User: What is the starting design, and how does it sit on its target?

Target sequence: MFKSMKTGVLAAILISSAIVANAQKKLTEGSLVYGIEYKIDAPGAPAENKIKFNGDISKMEIEAGPASIGVFMDLKGGTGLVLVDVPVAQMQKAAKLTKADVEEMNAKKPKLSEFKATGEKAVIAGYNAEKYTYKSDKDDAVMWLTTELELPLNMVTADFKDVKGTVIKYSDSKATITLKSVSDAKVGALSVTTIPSGYDEITYAELKAMQGGGE

Starting binder: MKDFSELFEEFLDLYAEIKENGGPDEELRRKLREKFEELNEYLDDVGPFFSPEMQLAFLIIYADAVKN

Predicted structure:
Amino acid sequence: MFKSMKTGVLAAILISSAIVANAQKKLTEGSLVYGIEYKIDAPGAPAENKIKFNGDISKMEIEAGPASIGVFMDLKGGTGLVLVDVPVAQMQKAAKLTKADVEEMNAKKPKLSEFKATGEKAVIAGYNAEKYTYKSDKDDAVMWLTTELELPLNMVTADFKDVKGTVIKYSDSKATITLKSVSDAKVGALSVTTIPSGYDEITYAELKAMQGGGE
Amino acid sequence: MKDFSELFEEFLDLYAEIKENGGPDEELRRKLREKFEELNEYLDDVGPFFSPEMQLAFLIIYADAVKN
Repeated sequence: MFKSMKTGVLAAILISSAIVANAQKKLTEGSLVYGIEYKIDAPGAPAENKIKFNGDISKMEIEAGPASIGVFMDLKGGTGLVLVDVPVAQMQKAAKLTKADVEEMNAKKPKLSEFKATGEKAVIAGYNAEKYTYKSDKDDAVMWLTTELELPLNMVTADFKDVKGTVIKYSDSKATITLKSVSDAKVGALSVTTIPSGYDEITYAELKAMQGGGE
Repeated sequence: MKDFSELFEEFLDLYAEIKENGGPDEELRRKLREKFEELNEYLDDVGPFFSPEMQLAFLIIYADAVKN
């Protein structure tokens, strides 16, 4: 009885832990909050990145002083929309981004390679995760992947398209990014083509011409 | 390194002055360009949050200020 009861208690604990640890959740619509811990001197930089998503379209809204900025990306189609609202200047502008525009803008992003499992495991944000090492260009980096949560790619995780699992934490030479919360509350339709009333449209080509040729 | 809010506020103050004047004179155009470049340097250094698409938002503000 004593040995059988010890074995039964241990098995029950392991089963309960395994059931919780192996519960899989797939979200196609909801909201995410990523926390940002900077390793570099970054005074005034935002400490959180808030993502709304519905299918393959994600939205990031940022308050940057007196400006409101909305970035919408279709991570499957490779297109986007940028909205800028500066109320004190009565300025509202929208830029639709073609696939070629997005590809050009992202050409400078670091390349991720050499993904290696370490076998190290931990619970991060309530998810069982495994630590991986990788290279971000020449820099050493680490990430934590879970199989207990399935999310579409978003603007925070776009560069991890080739990994198996969901990135819930990563750390490079500049910062540590951690998934802090997950909500399945509906956010409604998201669009990379719908421009709100009052916004004036400007093209990426016009913006490039003004950046390079305005002198 | 300057605080992001300080950099962006200074950039928007120049933007607002240009809009109030009905366009940039040479001095204001130069000051705005210098502040915009300083802001972009910060954004490149703090890359984890400031994606290329986010940097485009600041280019939109800049472009509106220097457009005829």

Model: The target is a DUF4412 domain-containing protein from Pedobacter, and the binder is a 68-residue, three-helix minibinder. No assay stands behind this: every structure and binding effect is a model's prediction.

The binder's third helix lies along a largely hydrophobic face that includes the target's Ile62, Ile69, Val84 and Leu207. Its first helix meets target loops around Pro43, Pro66 and Ala89, while Tyr42 in its second helix hydrogen-bonds to the target's backbone.

User: Do S5Q, L12I and Y15V strengthen binding?

Model: Yes, predicted binding is stronger, and this mutant becomes the working design. All three lie in the first helix. Ile12 keeps the target's Pro66 and adds Val86, perhaps fitting that nonpolar patch better. Val15 only grazes the target's Ala89, where tyrosine packed, and Gln5 makes little contact. No swap can be credited alone.

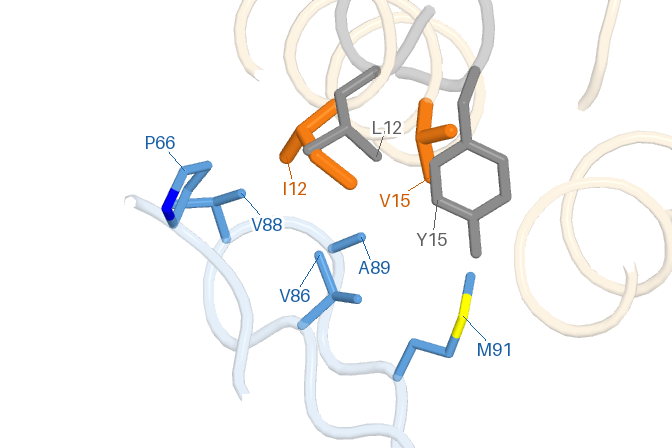
L12I and Y15V near the target's Pro66, Val86 and Ala89, with old side chains gray, new ones orange and target residues blue. Throughout, dashed lines are the polar contacts of just the one model drawn; the text counts only contacts that most of the models share.

User: Do D3R and K19V hurt or help?

Model: Neither, by prediction, so both are dropped. Near the binder's N-terminus, Arg3 trades aspartate's hydrogen bond to the target's Gly44 backbone for packing against Pro43 and Gly44. Val19 rests on the target's Ala89, as lysine did.

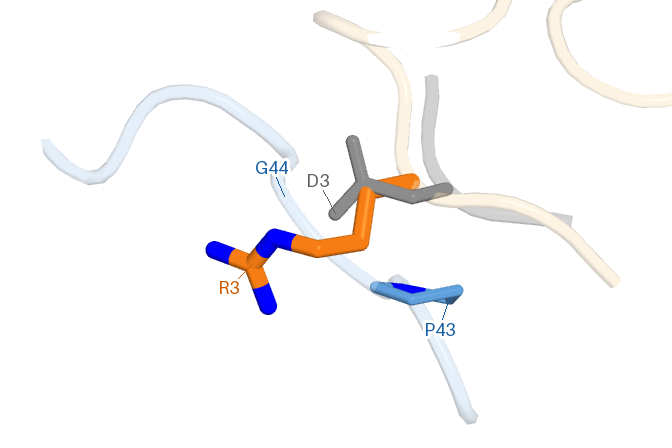
D3R beside the target's Pro43 and Gly44.

User: Do L59D and D64E, in the third helix, favour binding or disfavour it?

Model: Neither, the prediction suggests, and the working design stands. Glu64 preserves aspartate's salt bridge to the target's Lys93. Asp59 largely gives up leucine's packing on the target's Leu207 and Gln211, so that contact seems dispensable.

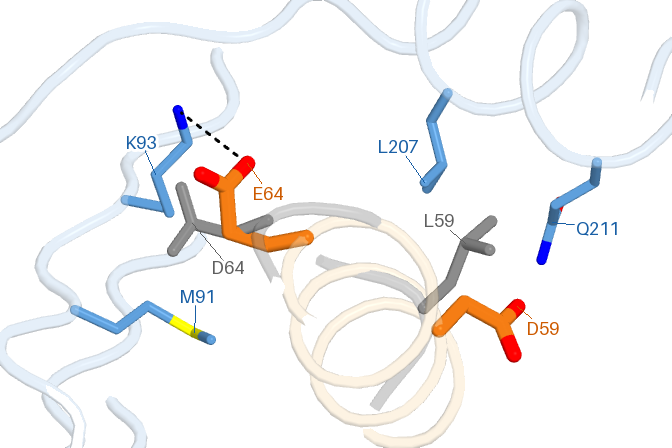
D64E and L59D with the target's Met91, Lys93, Leu207 and Gln211.

User: Is the mutant with E9D and D64R worse than the working design?

Model: Yes, it is predicted to bind far worse and is discarded. Binder position 9 has no lasting contact either way. Arg64 loses the packing on the target's Met91 and the salt bridge to Lys93, merely brushing Met210. Placing a positive charge beside that lysine is the likely problem.

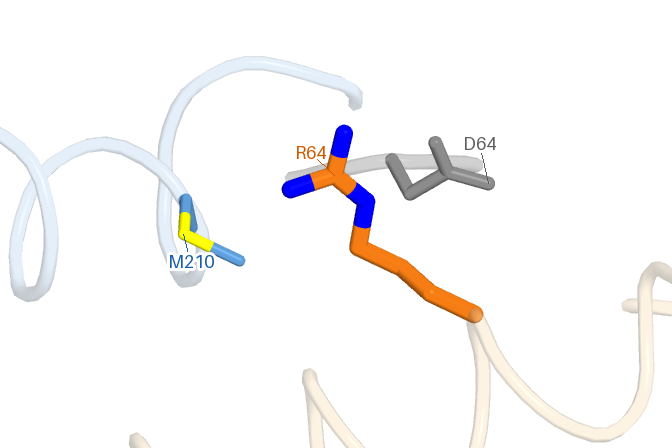
D64R near the target's Met210, with the old binder laid onto the new pose.

User: Do F49I, F50P and A63D strengthen binding?

Model: No, predicted binding stays about the same, and none is kept. At the start of the third helix, Ile49 loses phenylalanine's contact with the target's Ala175, while Pro50 still meets Met60. Further along, position 63 shifts from the target's Met210 to Leu207.

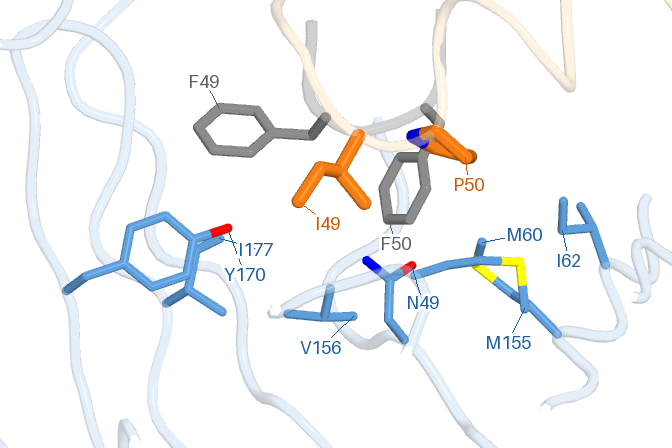
F49I and F50P near the target's Met60, Ile62 and Val156.

User: Do F50M, I60M and D64N hurt or help?

Model: Neither, in the model, so the working design is unchanged. Position 50 moves from the target's Met60 to Pro46. The binder's new Met60 keeps isoleucine's contacts, including the target's Val82, Val84 and Leu207, and adds Ala94. Asn64 retains its packing without the salt bridge, suggesting that a neutral residue suffices there.

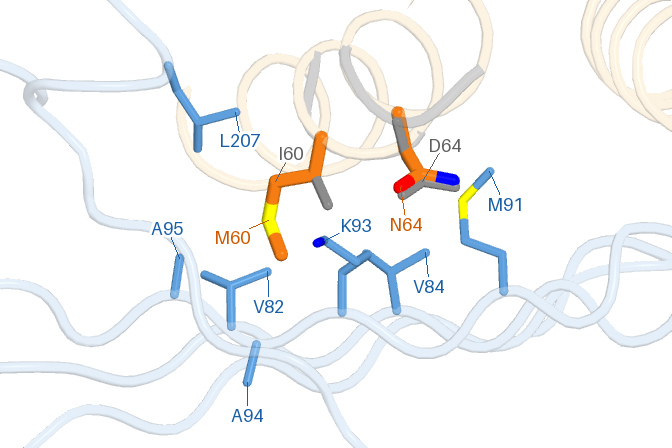
I60M and D64N among the target's Val82, Val84, Met91, Lys93 and Leu207.

User: Do K19L, V46R and I60L favour binding or disfavour it?

Model: The predicted effect is about even, and they are left behind. Leu19 adds the target's Gln90 to its Ala89 contact. Arg46, in a binder loop, exchanges the target's Tyr38 for a hydrogen bond to the Asp41 backbone. Leu60 loses the target's Val82 and Ala95 but holds Val84 and Leu207, so this pocket appears to accept several aliphatic shapes.

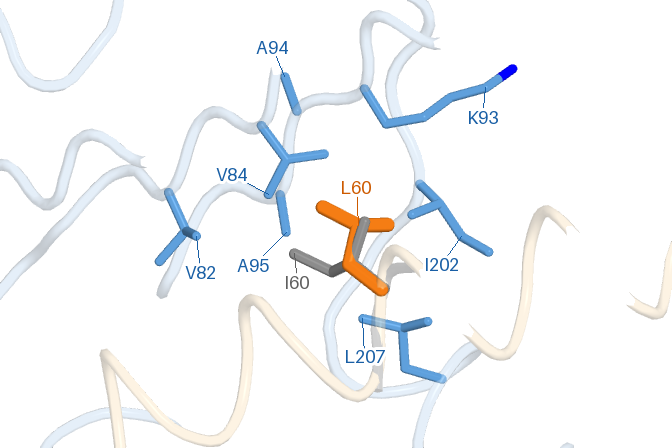
I60L with the target's Val82, Val84, Ala95 and Leu207.

User: Is the mutant with I12E, E53D and K67R worse than the working design?

Model: Yes, far worse by prediction, and it is rejected. The model cannot place it reliably, so its new contacts are unknown. Beforehand, Ile12 packs on the target's Pro66 and Val86, Glu53 meets Val71, and Lys67 has no stable partner. A charge on Ile12's nonpolar patch is a plausible cause, though unproven.

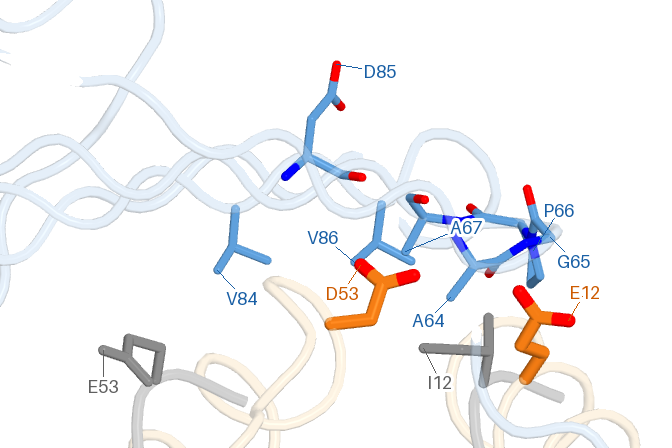
E53D and I12E laid onto the earlier design's pose, with the target's Pro66, Ala67 and Val86.

User: Do I12M, K19H and I60Y strengthen binding?

Model: No, predicted binding is much weaker, so none carries forward. Met12 keeps isoleucine's partners, and His19 leaves the target's Ala89 to hydrogen-bond with Gln90. Tyr60 loses the target's Val82, reaches Ile202 and hydrogen-bonds to the Ala94 backbone. Its ring may be too bulky for the pocket, but the contacts alone don't explain the drop.

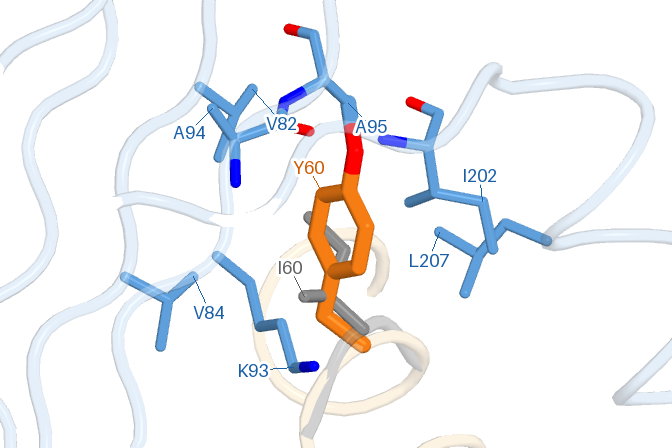
I60Y with the target's Val82, Ala94, Ile202 and Leu207.

User: Do G47P, P52E and E53P hurt or help?

Model: They are predicted to help, and all enter the working design. Pro47 packs on the target's Tyr38, whereas glycine only brushed Lys174. Position 52 moves from the target's Met105 to Lys109, and Pro53 keeps Val71. The binder's Phe49 also shifts, from the target's Ala175 to Asn49 and Val156. The new prolines may stiffen the approach to the third helix and its first turns.

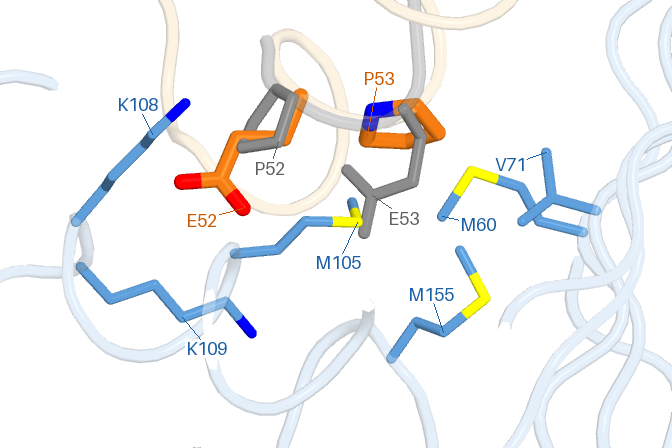
E53P and P52E near the target's Val71, Met105 and Lys109.

User: Do F4L and P48G favour binding or disfavour it?

Model: They favour it in the prediction, and both join the working design. Leu4 keeps the backbone hydrogen bond to the target's Pro43 and extends its packing from Gly44 to Ala45. Gly48 gives up a faint touch on the target's Pro110. The binder's Asp3 and Gln5 gain hydrogen bonds to the target's backbone, so the first helix may seat better, though either swap could be responsible.

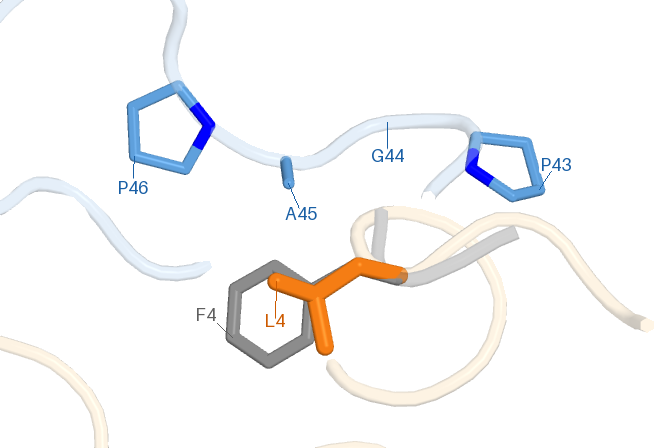
F4L against the target's Pro43, Gly44 and Ala45.

User: Is the mutant with L4F, A16V and F50P worse than the working design?

Model: Yes, its predicted binding is weaker, so it is set aside. Phe4 loses the target's Ala45, and Pro50 trades Pro46 and Ile62 for Met60. Val16 packs on the target's Val88 and Ala89, where alanine hardly reached. The result fits a preference for Leu4 without isolating it.

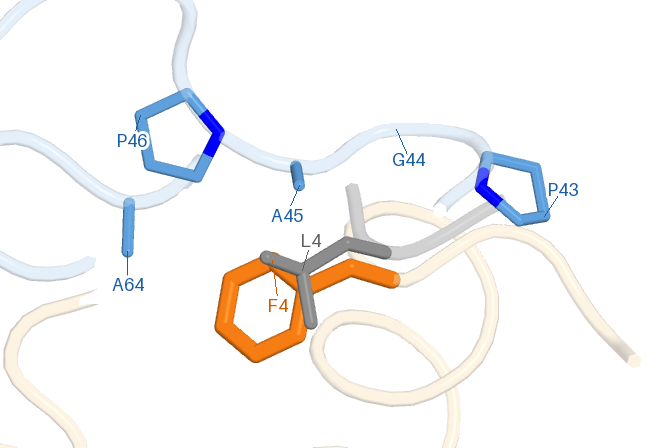
L4F beside the target's Pro43, Gly44 and Ala45.

User: Do E9S, A16V and F36L strengthen binding?

Model: No, computed binding is about the same, and none is adopted. Ser9 skims the target's Gly65 and Pro66 as glutamate did, and Val16 packs on Val88. Leu36, in the second helix, loses a faint contact with the target's Gln211. These positions look peripheral.

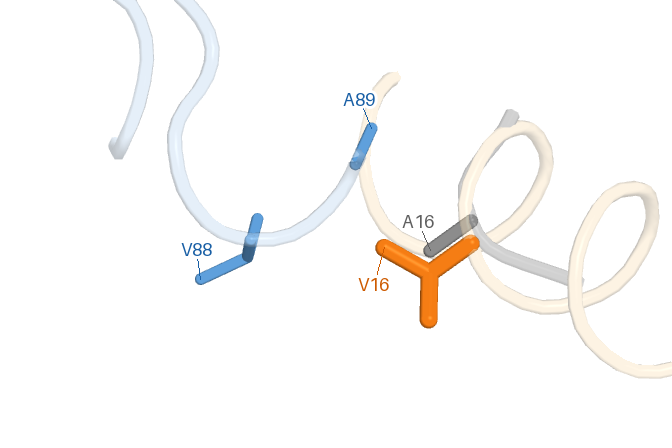
A16V next to the target's Val88 and Ala89.

User: Do A16V, N21G and I61M hurt or help?

Model: Neither, as modelled, and the working design stays. Val16 again adds packing to no apparent benefit, and binder position 21 remains off the interface. Met61 covers the target's Val84, Val86 and Met91 as isoleucine did, consistent with a need for hydrophobic cover more than an exact shape.

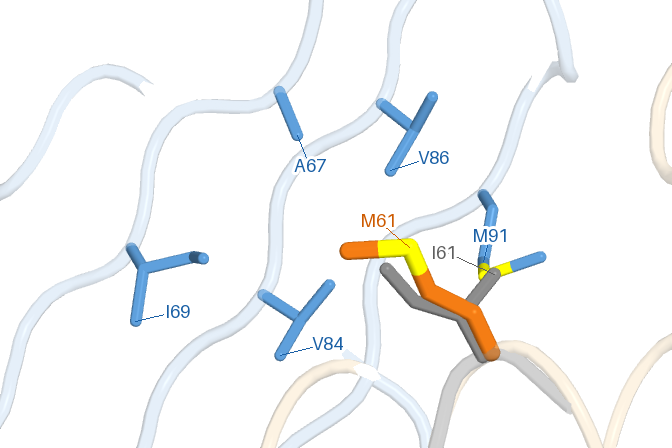
I61M against the target's Val84, Val86 and Met91.

User: Do F49L and L56E favour binding or disfavour it?

Model: They are predicted to disfavour it and are dropped. Phe49 spans the target's Ile36, Asn49, Val156 and Ile177, while leucine holds only Val156. Glu56 leaves the target's Val82, Leu97 and Tyr204 for Met105, as a charge might on a greasy patch. Either loss could matter.

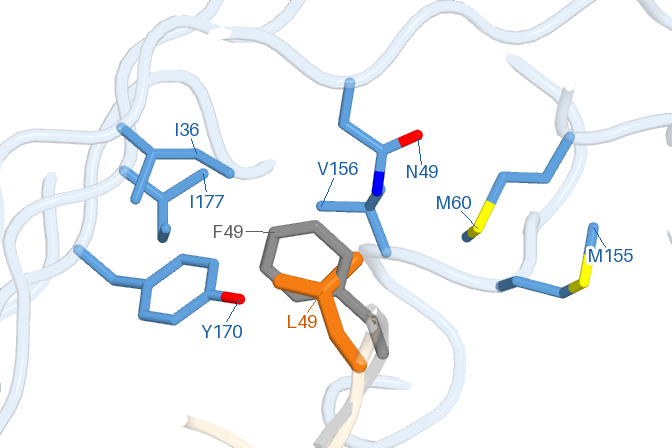
F49L near the target's Ile36, Asn49, Val156 and Ile177.

User: Is the mutant with D3N, F49R and L59V worse than the working design?

Model: Yes, it is expected to bind worse and is not kept. Arg49 forms a salt bridge with the target's Asp159, but loses Ile36 and Ile177 and approaches the positive Lys109, probably a poor exchange. Asn3 loses the hydrogen bond to the target's Gly44, and Val59 loses Leu207.

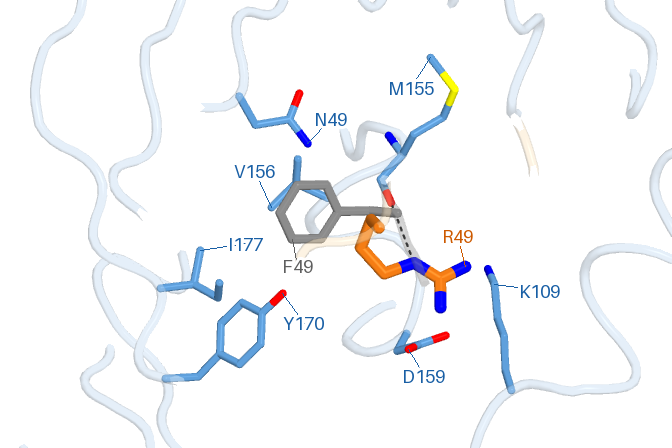
F49R with the target's Lys109, Met155, Val156 and Asp159.

User: Do L4I, Y42F and F49L strengthen binding?

Model: No, predicted binding weakens, so the working design holds. Ile4 misses the target's Ala45. Phe42, lacking tyrosine's hydroxyl, loses the hydrogen bonds to the target's Ala42 and Pro43 backbone. Leu49 again falls short of the target's Ile36 and Ile177. Any of these could contribute.

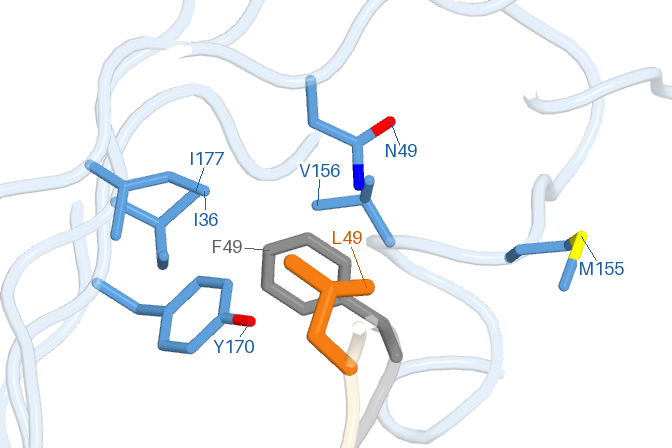
F49L with the target's Ile36, Asn49, Val156 and Ile177.

User: Do F8W, D45E and F49Q hurt or help?

Model: They hurt, by prediction, and are discarded. Trp8 sits on the target's Ala64 as phenylalanine did, and Glu45 loosens the contact with Ile40. Gln49 hydrogen-bonds to the target's Tyr170 but loses Ile36, Asn49 and Ile177. Again, a polar bond seems not to replace the ring's packing.

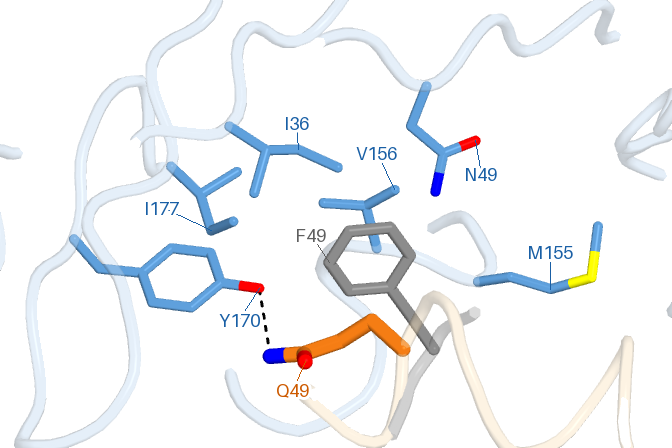
F49Q near the target's Ile36, Val156, Tyr170 and Ile177.

User: Which design is best overall?

Model: The one carrying F4L, S5Q, L12I, Y15V, G47P, P48G, P52E and E53P. It is predicted to bind far better than the start, with a confidently modelled interface.

Final binder: MKDLQELFEEFIDLVAEIKENGGPDEELRRKLREKFEELNEYLDDVPGFFSEPMQLAFLIIYADAVKN

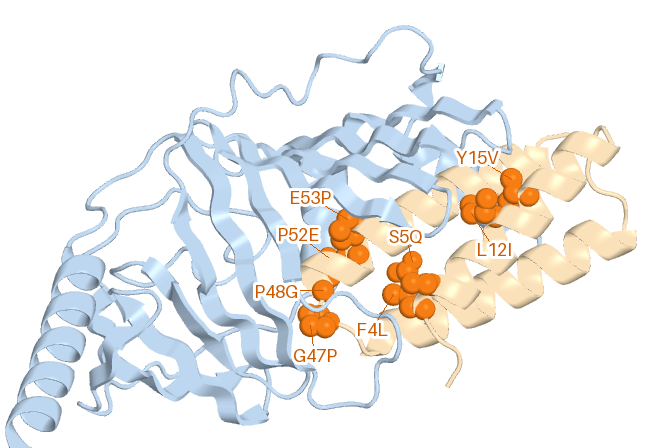
The whole final complex, with the target pale blue, the binder pale orange and side chains that differ from the start as orange spheres.

User: What does this target want from a binder?

Model: The predictions favour a hydrophobic third helix, although grouped swaps make each preference an inference. Binder position 60 suits isoleucine, leucine or methionine against the target's Val84 and Leu207, position 61 takes isoleucine or methionine, and Leu56 covers the target's Val82, Leu97 and Tyr204. Position 64 accepts an acid or asparagine beside the target's Lys93.

The binder's Pro47, Gly48, Glu52 and Pro53 accompany predicted gains. In that setting, phenylalanine looks best at 49, reaching the target's Ile36 and Ile177, though isoleucine is tolerated in the earlier arrangement. Against the target's loops, the predictions favour Leu4, Ile12 and the hydrogen-bonding Tyr42.

They argue against arginine at binder position 64, an acid at 12 or 56, tyrosine at 60, and trading Phe49's packing for a polar contact.